# Mutating an antibody Fv against a DUF1653 domain-containing protein

The target is a DUF1653 domain-containing protein from Burkholderiales.

Target sequence: MMASRSPEDAMQPTPARRYRHYKGGEYEWLCEATYEPDPTVRMTVYRAAANGTVWVRPSAMFHEMVEVDGRQVPRFAPID

Starting Fv, with its heavy (H:) and light (L:) chains each numbered sequentially: VH: QVQLTESGPGLVAPSQSLSITCTVSGFSLTKYGVHWVRQPPGKGLEWLVVINFFGVKAYNSALKSRLSISKDNSKSQVFLKMNSLQTDDTAMYYCARSGNRLYWGQGTTLTVSS VL: DIELTQSPATLSVTPGDSVSLSCRASQSISNFLHWYQQKSHESPRLLIKYASTLESGIPSRFSGSGSGTDFTLSINSVETEDFGMYFCQQLYDSKLTFGGGTKLEIK

Predicted complex (target, then binder):
């Protein structure tokens, strides 16, 4: 489940700027974008620290918990 | 042509469960999400749940404990289940394709009565 | 959740009158608001997209305005086929919400 940010939420803390993927890579969070074909879907844009490539996925998937060895861990865990 | 058709039981006793199927055509469930929305007689529309094209779900917070949603992409079907029905769950139930606008089914009536 | 409050609940008018319907959001939703018409025993019909864009096939007597929290649907010179329910819907959040509706009825 992905929560949408709104203008009224502009006073809320910003998301963390750096994340570690559960498989080990580090990423920089860049922005959240509206998915034009369906604006109820937000997209997270992020950069891989290892090679500078820029990626996008639905924000709900970016913030999703995943199961690793029977434990729930964030797909991307904040590190800042 | 986008089409959605709801199929459900019509009449259900209190405390039982609702199961409704939304059968879609004219689009793929791998490209578009589907919402469920209900409308009690003479009242407004209440959003229930969505399953997005990438499989993630979102629920009406007040009803989350009673709702589940799933889909079968190859059969073009979306399934809604609601537990612990009460008489105030009586409504028209719609499925609708997500996107930059909703495309609505015709709806199916559910009556919850002893 | 984003709440949408529509007013008035009922408008009683004579064909030829011009009317305005209000939808107010509990938080800013930019222009992510649609207007629908719903006649008895029918599913909703889209009239206005993104606060102000007229849907193809909808008569030009319908128009929409507003952004942020305050939105208006206007019908210039109501015709007999316009009577029915009107509601707004936000698409800012994946948890969609709808206004409670305004009934447009003949005086």
């Amino acid at each position: 489940m992905m929560a949408s940010r709104s203008p009224e939420d502009a006073m809320q803390p910003t998301p963390a700027r750096r994340y570690r993927h559960y498989k080990g890579g580090e990423y920089e969070w860049l922005c959240e974008a509206t998915y034009e074909p369906d604006p109820t879907v937000r997209m997270t844009v992020y950069r891989a620290a290892a090679n500078g490539t820029v990626w996008v996925r639905p924000s709900a998937m970016f913030h999703e918990m995943v199961e690793v060895d029977g434990r729930q861990v964030p797909r991307f865990a904040p590190i800042d | 042509q986008v089409q959605l058709t709801e199929s459900g039981p019509g009449l259900v006793a209190p405390s039982q469960s609702l199961s409704i199927t939304c059968t879609v055509s004219g689009f793929s469930l791998t490209k578009y999400g589907v919402h469920w929305v209900r409308q009690p007689p003479g009242k407004g529309l209440e959003w229930l749940v969505v399953i997005n094209f990438f499989g993630v779900k979102a629920y009406n917070s007040a009803l989350k404990s009673r709702l589940s949603i799933s889909k079968d992409n190859s059969k073009s079907q979306v399934f809604l289940k609601m537990n612990s029905l009460q008489t105030d769950d009586t409504a028209m139930y719609y499925c609708a394709r997500s996107g930059n606008r909703l495309y609505w089914g015709q709806g199916t009536t559910l009556t919850v009565s002893s | 959740d984003i709440e949408l409050t529509q007013s008035p609940a009922t408008l009683s008018v004579t064909p030829g009158d011009s009317v305005s319907l209000s939808c107010r959001a509990s938080q800013s939703i930019s222009n992510f608001l649609h207007w629908y018409q719903q006649k008895s025993h029918e599913s909703p019909r889209l009239l206005i997209k993104y606060a102000s864009t007229l849907e193809s096939g909808i008569p030009s007597r319908f128009s929409g305005s507003g952004s942020g929290t305050d939105f208006t649907l206007s019908i210039n010179s109501v015709e007999t086929e316009d009577f029915g329910m009107y509601f707004c819907q936000q698409l800012y959040d994946s948890k969609l919400t709808f206004g409670g509706g305004t009934k447009l009825e003949i005086k």

All structures here are computed, and each outcome reflects how a model rates the predicted interface, with nothing measured.

## H:N100W, L:S28Y, L:L91S and L:K95Y

In the starting design, H:N100 of CDR-H3 makes a main-chain hydrogen bond with P37 (residues without a prefix belong to the target). L:L91 of CDR-L3 rests against P39, while L:S28 and L:K95 have no stable contact with the target.

The mutant ranks far lower than the start, and the model cannot place it with confidence. A bulky tryptophan may crowd the target loop, or the small serine may give up a useful nonpolar contact, but the four mutations cannot be judged separately. The start remains the parent sequence.

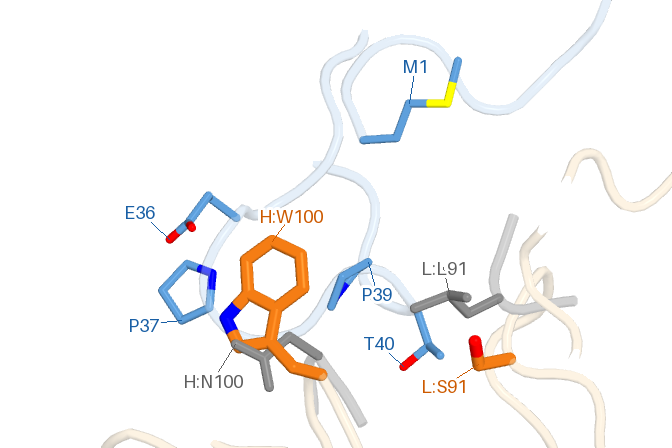
H:N100W and L:L91S near E36, P37, P39 and T40, with old side chains in gray, new ones in orange and target residues in blue. Dashes in these pictures mark polar contacts in a single prediction; the discussion ignores those that don't recur across predictions.

## H:N100H and L:D93N

Here histidine replaces the asparagine whose main chain bonds to P37. In CDR-L3, L:D93, which only grazes T40, loses its charge.

This pair ranks higher and becomes the parent sequence. H:H100 hydrogen-bonds to E36 and to the backbones of M1 and E36, and it lies against P39. L:N93 still only grazes T40. As the pose shifts, H:K31 gains a backbone hydrogen bond to Y35 and joins H:Y32 against P37. Meanwhile H:F54 leaves V41, L:F32 leaves P39, and H:G99 loses its backbone bond to D38.

Histidine is the likelier contributor, though it is not tested alone. Its ring offers both polar nitrogens and a flat face, a good match for a glutamate near a proline.

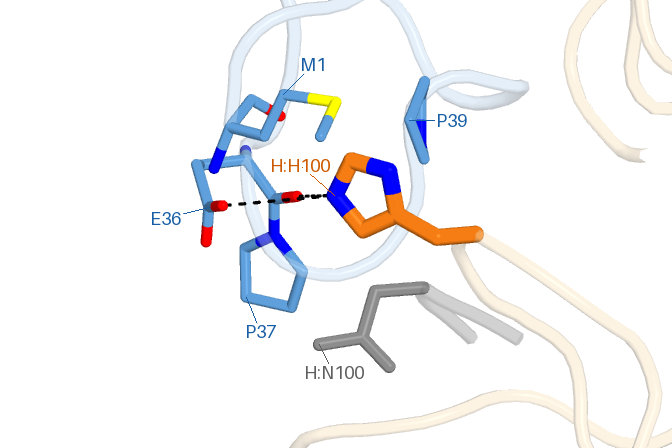
H:N100H with target residues M1, E36, P37 and P39.

## H:S98R

H:S98, in CDR-H3, hydrogen-bonds to D38. Arginine is much longer and carries a positive charge.

The mutant ranks far lower, has no reliable predicted pose and is dropped. Although arginine often pairs with aspartate, a serine that already reaches D38 probably leaves little room for it. Complementary charge helps only if the side chain fits.

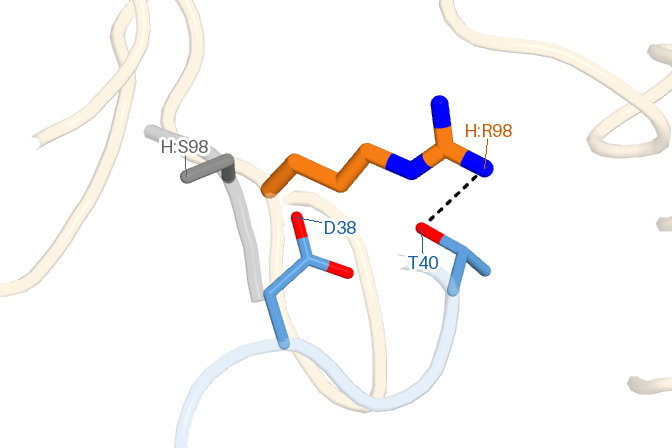
H:S98R with target residues D38 and T40.

## L:L91Q

In the parent sequence, L:L91 now makes only marginal contact with T40. Glutamine puts a polar amide in its place.

The ranking is lower, so leucine stays. L:Q91 does settle against T40, but the pose moves, separating H:K31 from P37 and H:V56 from P58. The amide gains no hydrogen bond to the target, which suggests that it pays for burial without a polar partner. A closer local contact can come at a cost elsewhere.

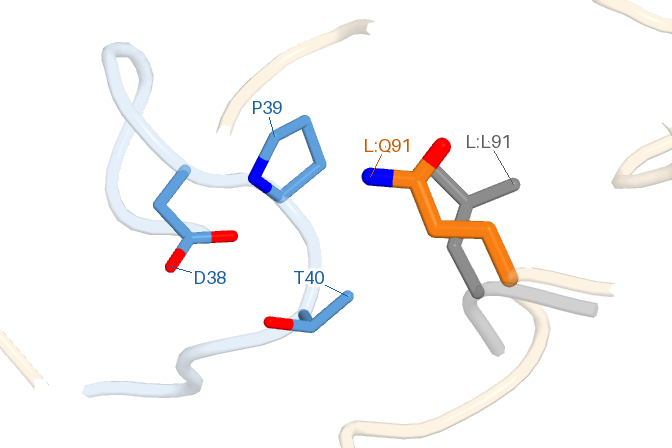
L:L91Q with target residues D38, P39 and T40.

## L:F32D

L:F32, in CDR-L1, lies against A3, S4 and R5 near the target's N-terminus. This mutation trades its ring for a short, acidic side chain.

This mutant also ranks lower and is set aside. L:D32 holds no lasting contact, not even with R5. In the shifted pose, H:G33 and H:F53 make backbone hydrogen bonds to D38, and H:F53 also rests on it. However, the H:S98 bond to D38 disappears, as do the contacts of H:K31 with P37 and H:V56 with P58. The ring probably helps to hold the parent's orientation.

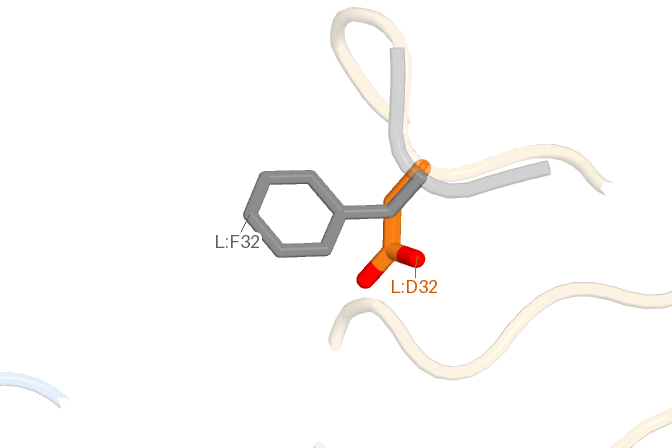
L:F32D, with the old binder laid onto the new pose and no target residue near enough to draw.

## H:H100I

H:H100 bonds to E36 and the M1 backbone while covering P39. Isoleucine is branched and wholly nonpolar.

With this single change, the design ranks far lower and the model finds no convincing arrangement. Isoleucine could in principle contact a proline, but its side chain cannot hydrogen-bond. Histidine's polar, flat ring therefore appears important, and it is retained.

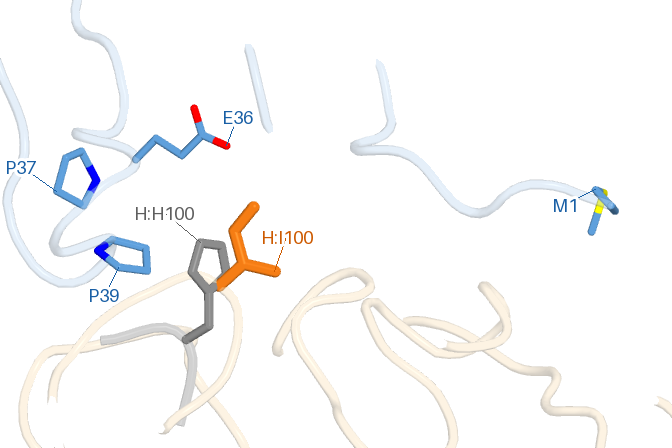
H:H100I with target residues M1, E36, P37 and P39.

## H:K31I, H:N52L, H:A58Y and L:L91F

H:K31, in CDR-H1, touches P37 and makes a backbone hydrogen bond to Y35. In CDR-H2, H:N52 just brushes V41 and H:A58 has no stable contact. L:L91 is at the edge of T40.

The combination ranks higher, and all four mutations enter the parent sequence. H:I31 keeps the lysine's contacts, H:L52 sits against V41, and L:F91 sits against T40. H:Y58 only skims M2 and A60. The pose adjusts so that H:F54 returns to V41 and L:S94 gains a hydrogen bond to T40, while H:V56 leaves P58.

Better nonpolar coverage of T40 and V41 is a plausible explanation, but no individual mutation can take the credit.

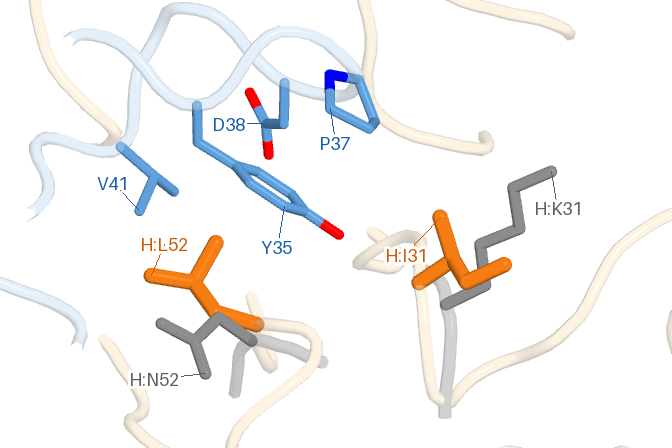
H:K31I and H:N52L with target residues Y35, P37, D38 and V41.

## H:L52F, H:F53Y, H:F54L and L:S94L

Three neighbors in CDR-H2 change together. H:L52 contacts V41, H:F53 contacts Y35, and H:F54 spans V41, P58 and M61. In the light chain, L:S94 hydrogen-bonds to T40, including its backbone.

The result ranks far lower, with no trustworthy pose, and none of it is kept. Reshaping three adjacent side chains may spoil their fit to the hydrophobic patch, and leucine lacks the hydroxyl that L:S94 offers T40. Either change could be responsible.

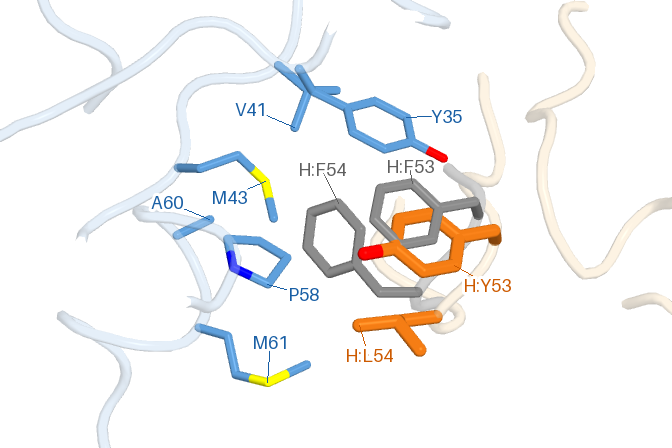
H:F54L and H:F53Y laid onto the earlier design's pose, with Y35, V41, M43, P58, A60 and M61.

## H:F53L, H:S98Y, H:G99R and L:S94A

H:F53 rests on Y35, and H:S98 both touches and hydrogen-bonds to D38. H:G99 lightly borders P37, D38 and P39, while L:S94 bonds to T40.

This mutant ranks far lower as well, leaving the parent sequence unchanged. H:L53 reaches Y35 and P58, but H:Y98 lies against T40 with no bond to D38. H:R99 merely skirts E36 and P37, and L:A94 scarcely meets T40. In the altered pose, L:Y92 picks up S6, H:F54 loses V41, and H:H100 loses its bonds to E36.

The likely problem is the combined loss of hydrogen bonds along the loop. As with H:S98R, a large residue at H:98 accompanies a steep fall.

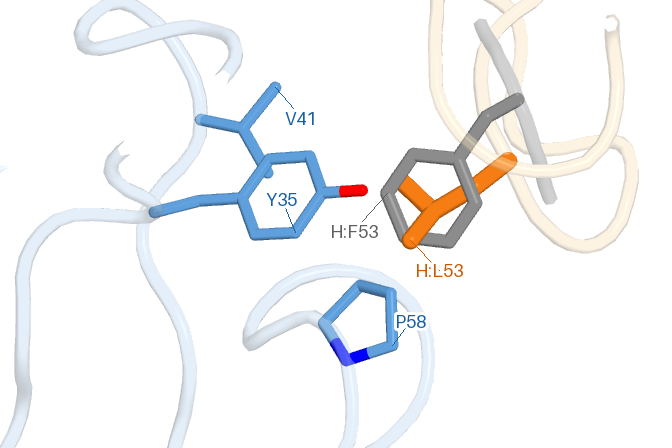
H:F53L with target residues Y35, V41 and P58.

## H:L52T and L:S30Q

H:L52 lies against V41, and threonine is smaller and more polar. L:S30, in CDR-L1, makes no consistent contact.

The mutant ranks about level with the parent sequence and is not adopted. Neither new residue holds on to the target. The pose shifts, bringing H:Y58 to E8 and L:F91 to P39, while L:S94 loses a hydrogen bond to T40. The leucine's contact with V41 thus seems dispensable, perhaps because the new contacts compensate.

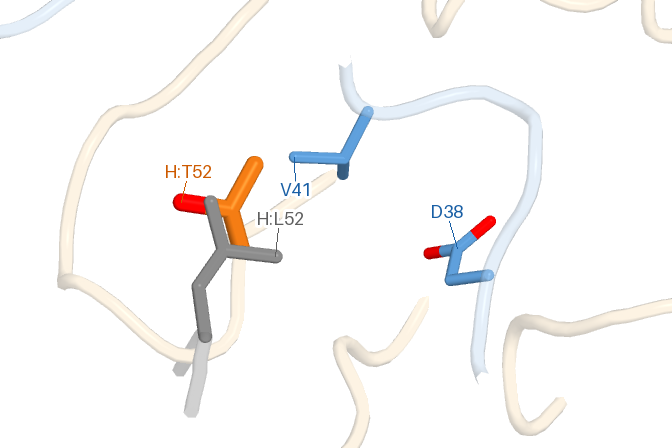
H:L52T with target residues D38 and V41.

## H:V56K

H:V56, in CDR-H2, has no stable target contact in the current parent sequence. Lysine adds length and a positive charge.

The lysine mutant ranks higher and takes over as the parent sequence. H:K56 has no stable contact either, although nearby H:F53 gains P58 and H:F54 lets go of V41. The contacts do not clearly explain the gain. Lysine may simply suit an exposed position better, or subtly reposition the loop.

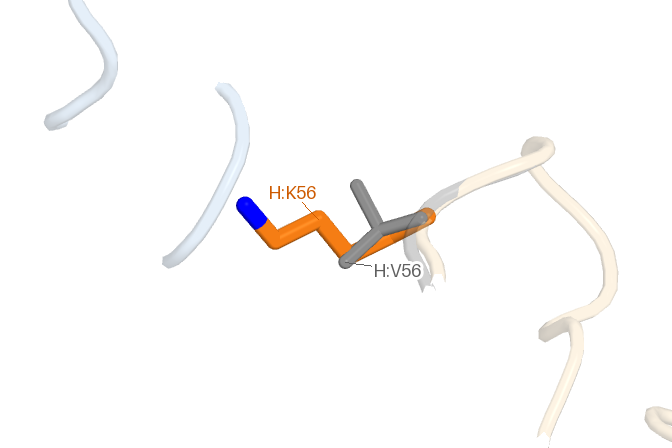
H:V56K, with no target residue close enough to be drawn.

## H:Y32V

H:Y32, in CDR-H1, rests against P37. Valine removes both its ring and its hydroxyl.

The ranking hardly moves, and tyrosine stays. H:V32 still contacts P37, suggesting that a small nonpolar surface is enough here. L:Y92 gains contact with R5, while H:F53 leaves P58, H:S98 fits less closely against D38, and L:S94 loses a bond to T40.

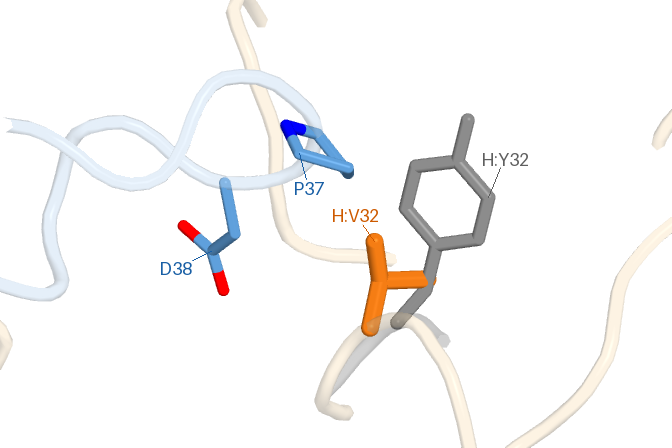
H:Y32V beside P37 and D38, with the old binder laid onto the new pose.

## H:I31K, H:Y58E, H:H100T and L:N93D

H:I31 touches P37 and makes a backbone bond to Y35, while H:H100 bonds to E36 and covers P39. H:Y58 and L:N93 only brush A60 and T40, respectively. The mutations at H:31 and L:93 restore starting residues.

Together they rank far lower and are discarded. H:K31 keeps the Y35 bond but not the P37 contact, H:E58 has no stable partner, and L:D93 remains marginal. H:T100 only grazes E36, P37 and P39. Elsewhere, H:F53 leaves P58, H:S98 loosens against D38, and L:S94 loses its bond to the T40 backbone. New contacts of H:F54 with V41, H:K56 with A60 and L:Y92 with D9 do not make up the difference.

Given the H:H100I result, losing histidine is the leading suspect. Threonine is polar, but is probably too short to do the same job.

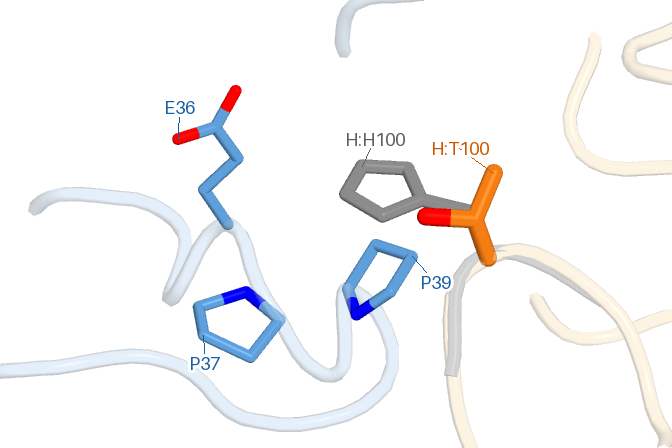
H:H100T beside E36, P37 and P39, with the old binder laid onto the new pose.

## H:F54L

H:F54 now spans P58 and the helical residues A60 and M61. Leucine, tried earlier in combination, is here the only change.

It ranks far lower, so phenylalanine is kept. H:L54 touches P58 but no longer A60 or M61. Hydrophobicity alone appears insufficient, and the patch probably needs the reach and breadth of the ring. This mutation may also account for much of the earlier combination's fall.

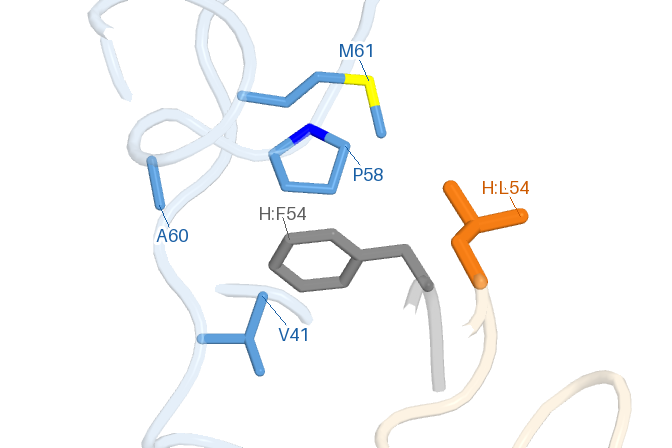
H:F54L with target residues V41, P58, A60 and M61.

## L:N93E

L:N93 makes only glancing contact with T40. Glutamate lengthens the side chain and brings back a negative charge.

The mutant ranks roughly the same and is not carried forward. L:E93 is just as peripheral, although its neighbor L:Y92 gains contacts with S4 and R5 and a hydrogen bond to the R5 backbone. This tolerance of an acid supports the inference that H:N100H, more than L:D93N, drove the earlier gain.

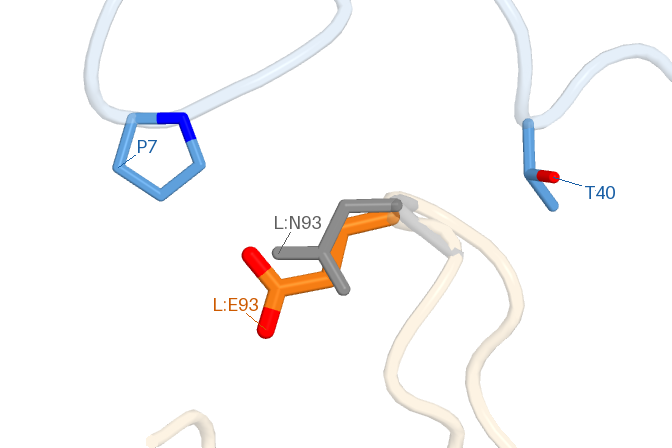
L:N93E beside P7 and T40, with the old binder laid onto the new pose.

## H:F53L and H:H100L

H:F53 lies across Y35 and P58, and H:H100 engages E36 and P39. Both rings are replaced by leucine.

The pair ranks far lower, cannot be placed reliably, and is rejected. Like isoleucine, leucine at H:100 has no polar group to offer E36, which may be explanation enough. The cost of H:F53L remains unknown because it never appears alone.

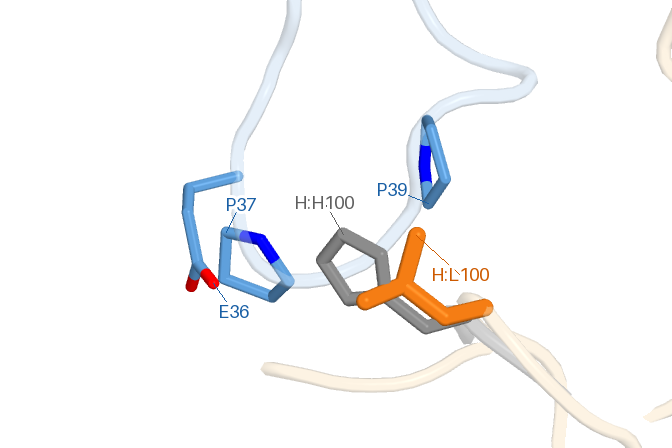
H:H100L laid onto the earlier design's pose, with E36, P37 and P39.

## H:T30S

H:T30, in CDR-H1, sits at the fringe of Y35. Serine keeps its hydroxyl and removes a methyl group.

The design ranks essentially where it did, and the parent sequence stands. H:S30 remains at the fringe, so the methyl seems to matter little. L:Y92 gains contact and a hydrogen bond with D9, again without an evident benefit.

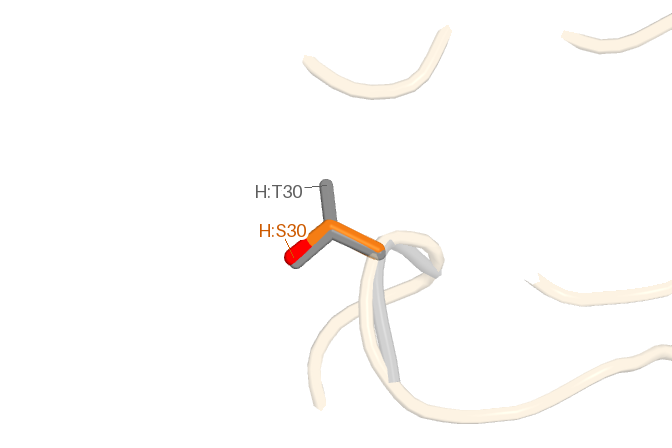
H:T30S, with the old binder laid onto the new pose and no target residue within drawing range.

## The resulting design

The best design is the parent sequence established by H:V56K. It ranks far higher than the start and has a confidently predicted interface. It carries H:K31I, H:N52L, H:V56K, H:A58Y, H:N100H, L:L91F and L:D93N.

Final sequence: VH: QVQLTESGPGLVAPSQSLSITCTVSGFSLTIYGVHWVRQPPGKGLEWLVVILFFGKKYYNSALKSRLSISKDNSKSQVFLKMNSLQTDDTAMYYCARSGHRLYWGQGTTLTVSS VL: DIELTQSPATLSVTPGDSVSLSCRASQSISNFLHWYQQKSHESPRLLIKYASTLESGIPSRFSGSGSGTDFTLSINSVETEDFGMYFCQQFYNSKLTFGGGTKLEIK

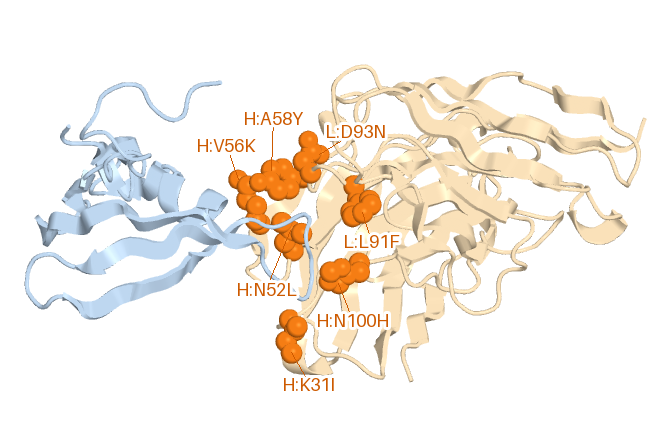
The whole final complex, with the target in pale blue, the binder in pale orange and the side chains that differ from the start as orange spheres.

## What this target wants from a binder

The predictions favor a binder that follows the loop from Y35 to V41 and also covers the patch formed by P58, A60 and M61. Single mutations give the clearest support to three positions. H:100 favors histidine, which can bond to E36 while lying against P39. H:98 favors a small hydrogen-bonding side chain, serine, beside D38. H:54 favors a broad aromatic ring across the patch.

The evidence is less direct for phenylalanine at H:53 against Y35 and P58, and for a nonpolar L:91 and a hydroxyl at L:94 beside T40. Lysine is favored over valine at H:56 for reasons the contacts leave open. H:I31 and H:Y32 cover P37 and H:L52 covers V41, but H:32 and H:52 accept smaller residues. H:30 and L:93 also tolerate the changes tried.

The predictions argue against aliphatic or short replacements for H:H100, bulky residues at H:98, leucine at H:54, glutamine at L:91 and aspartate at L:32. Extra contacts with the target's N-terminal segment bring no evident reward, so they are a poor trade for hydrogen bonds to E36, D38 and T40.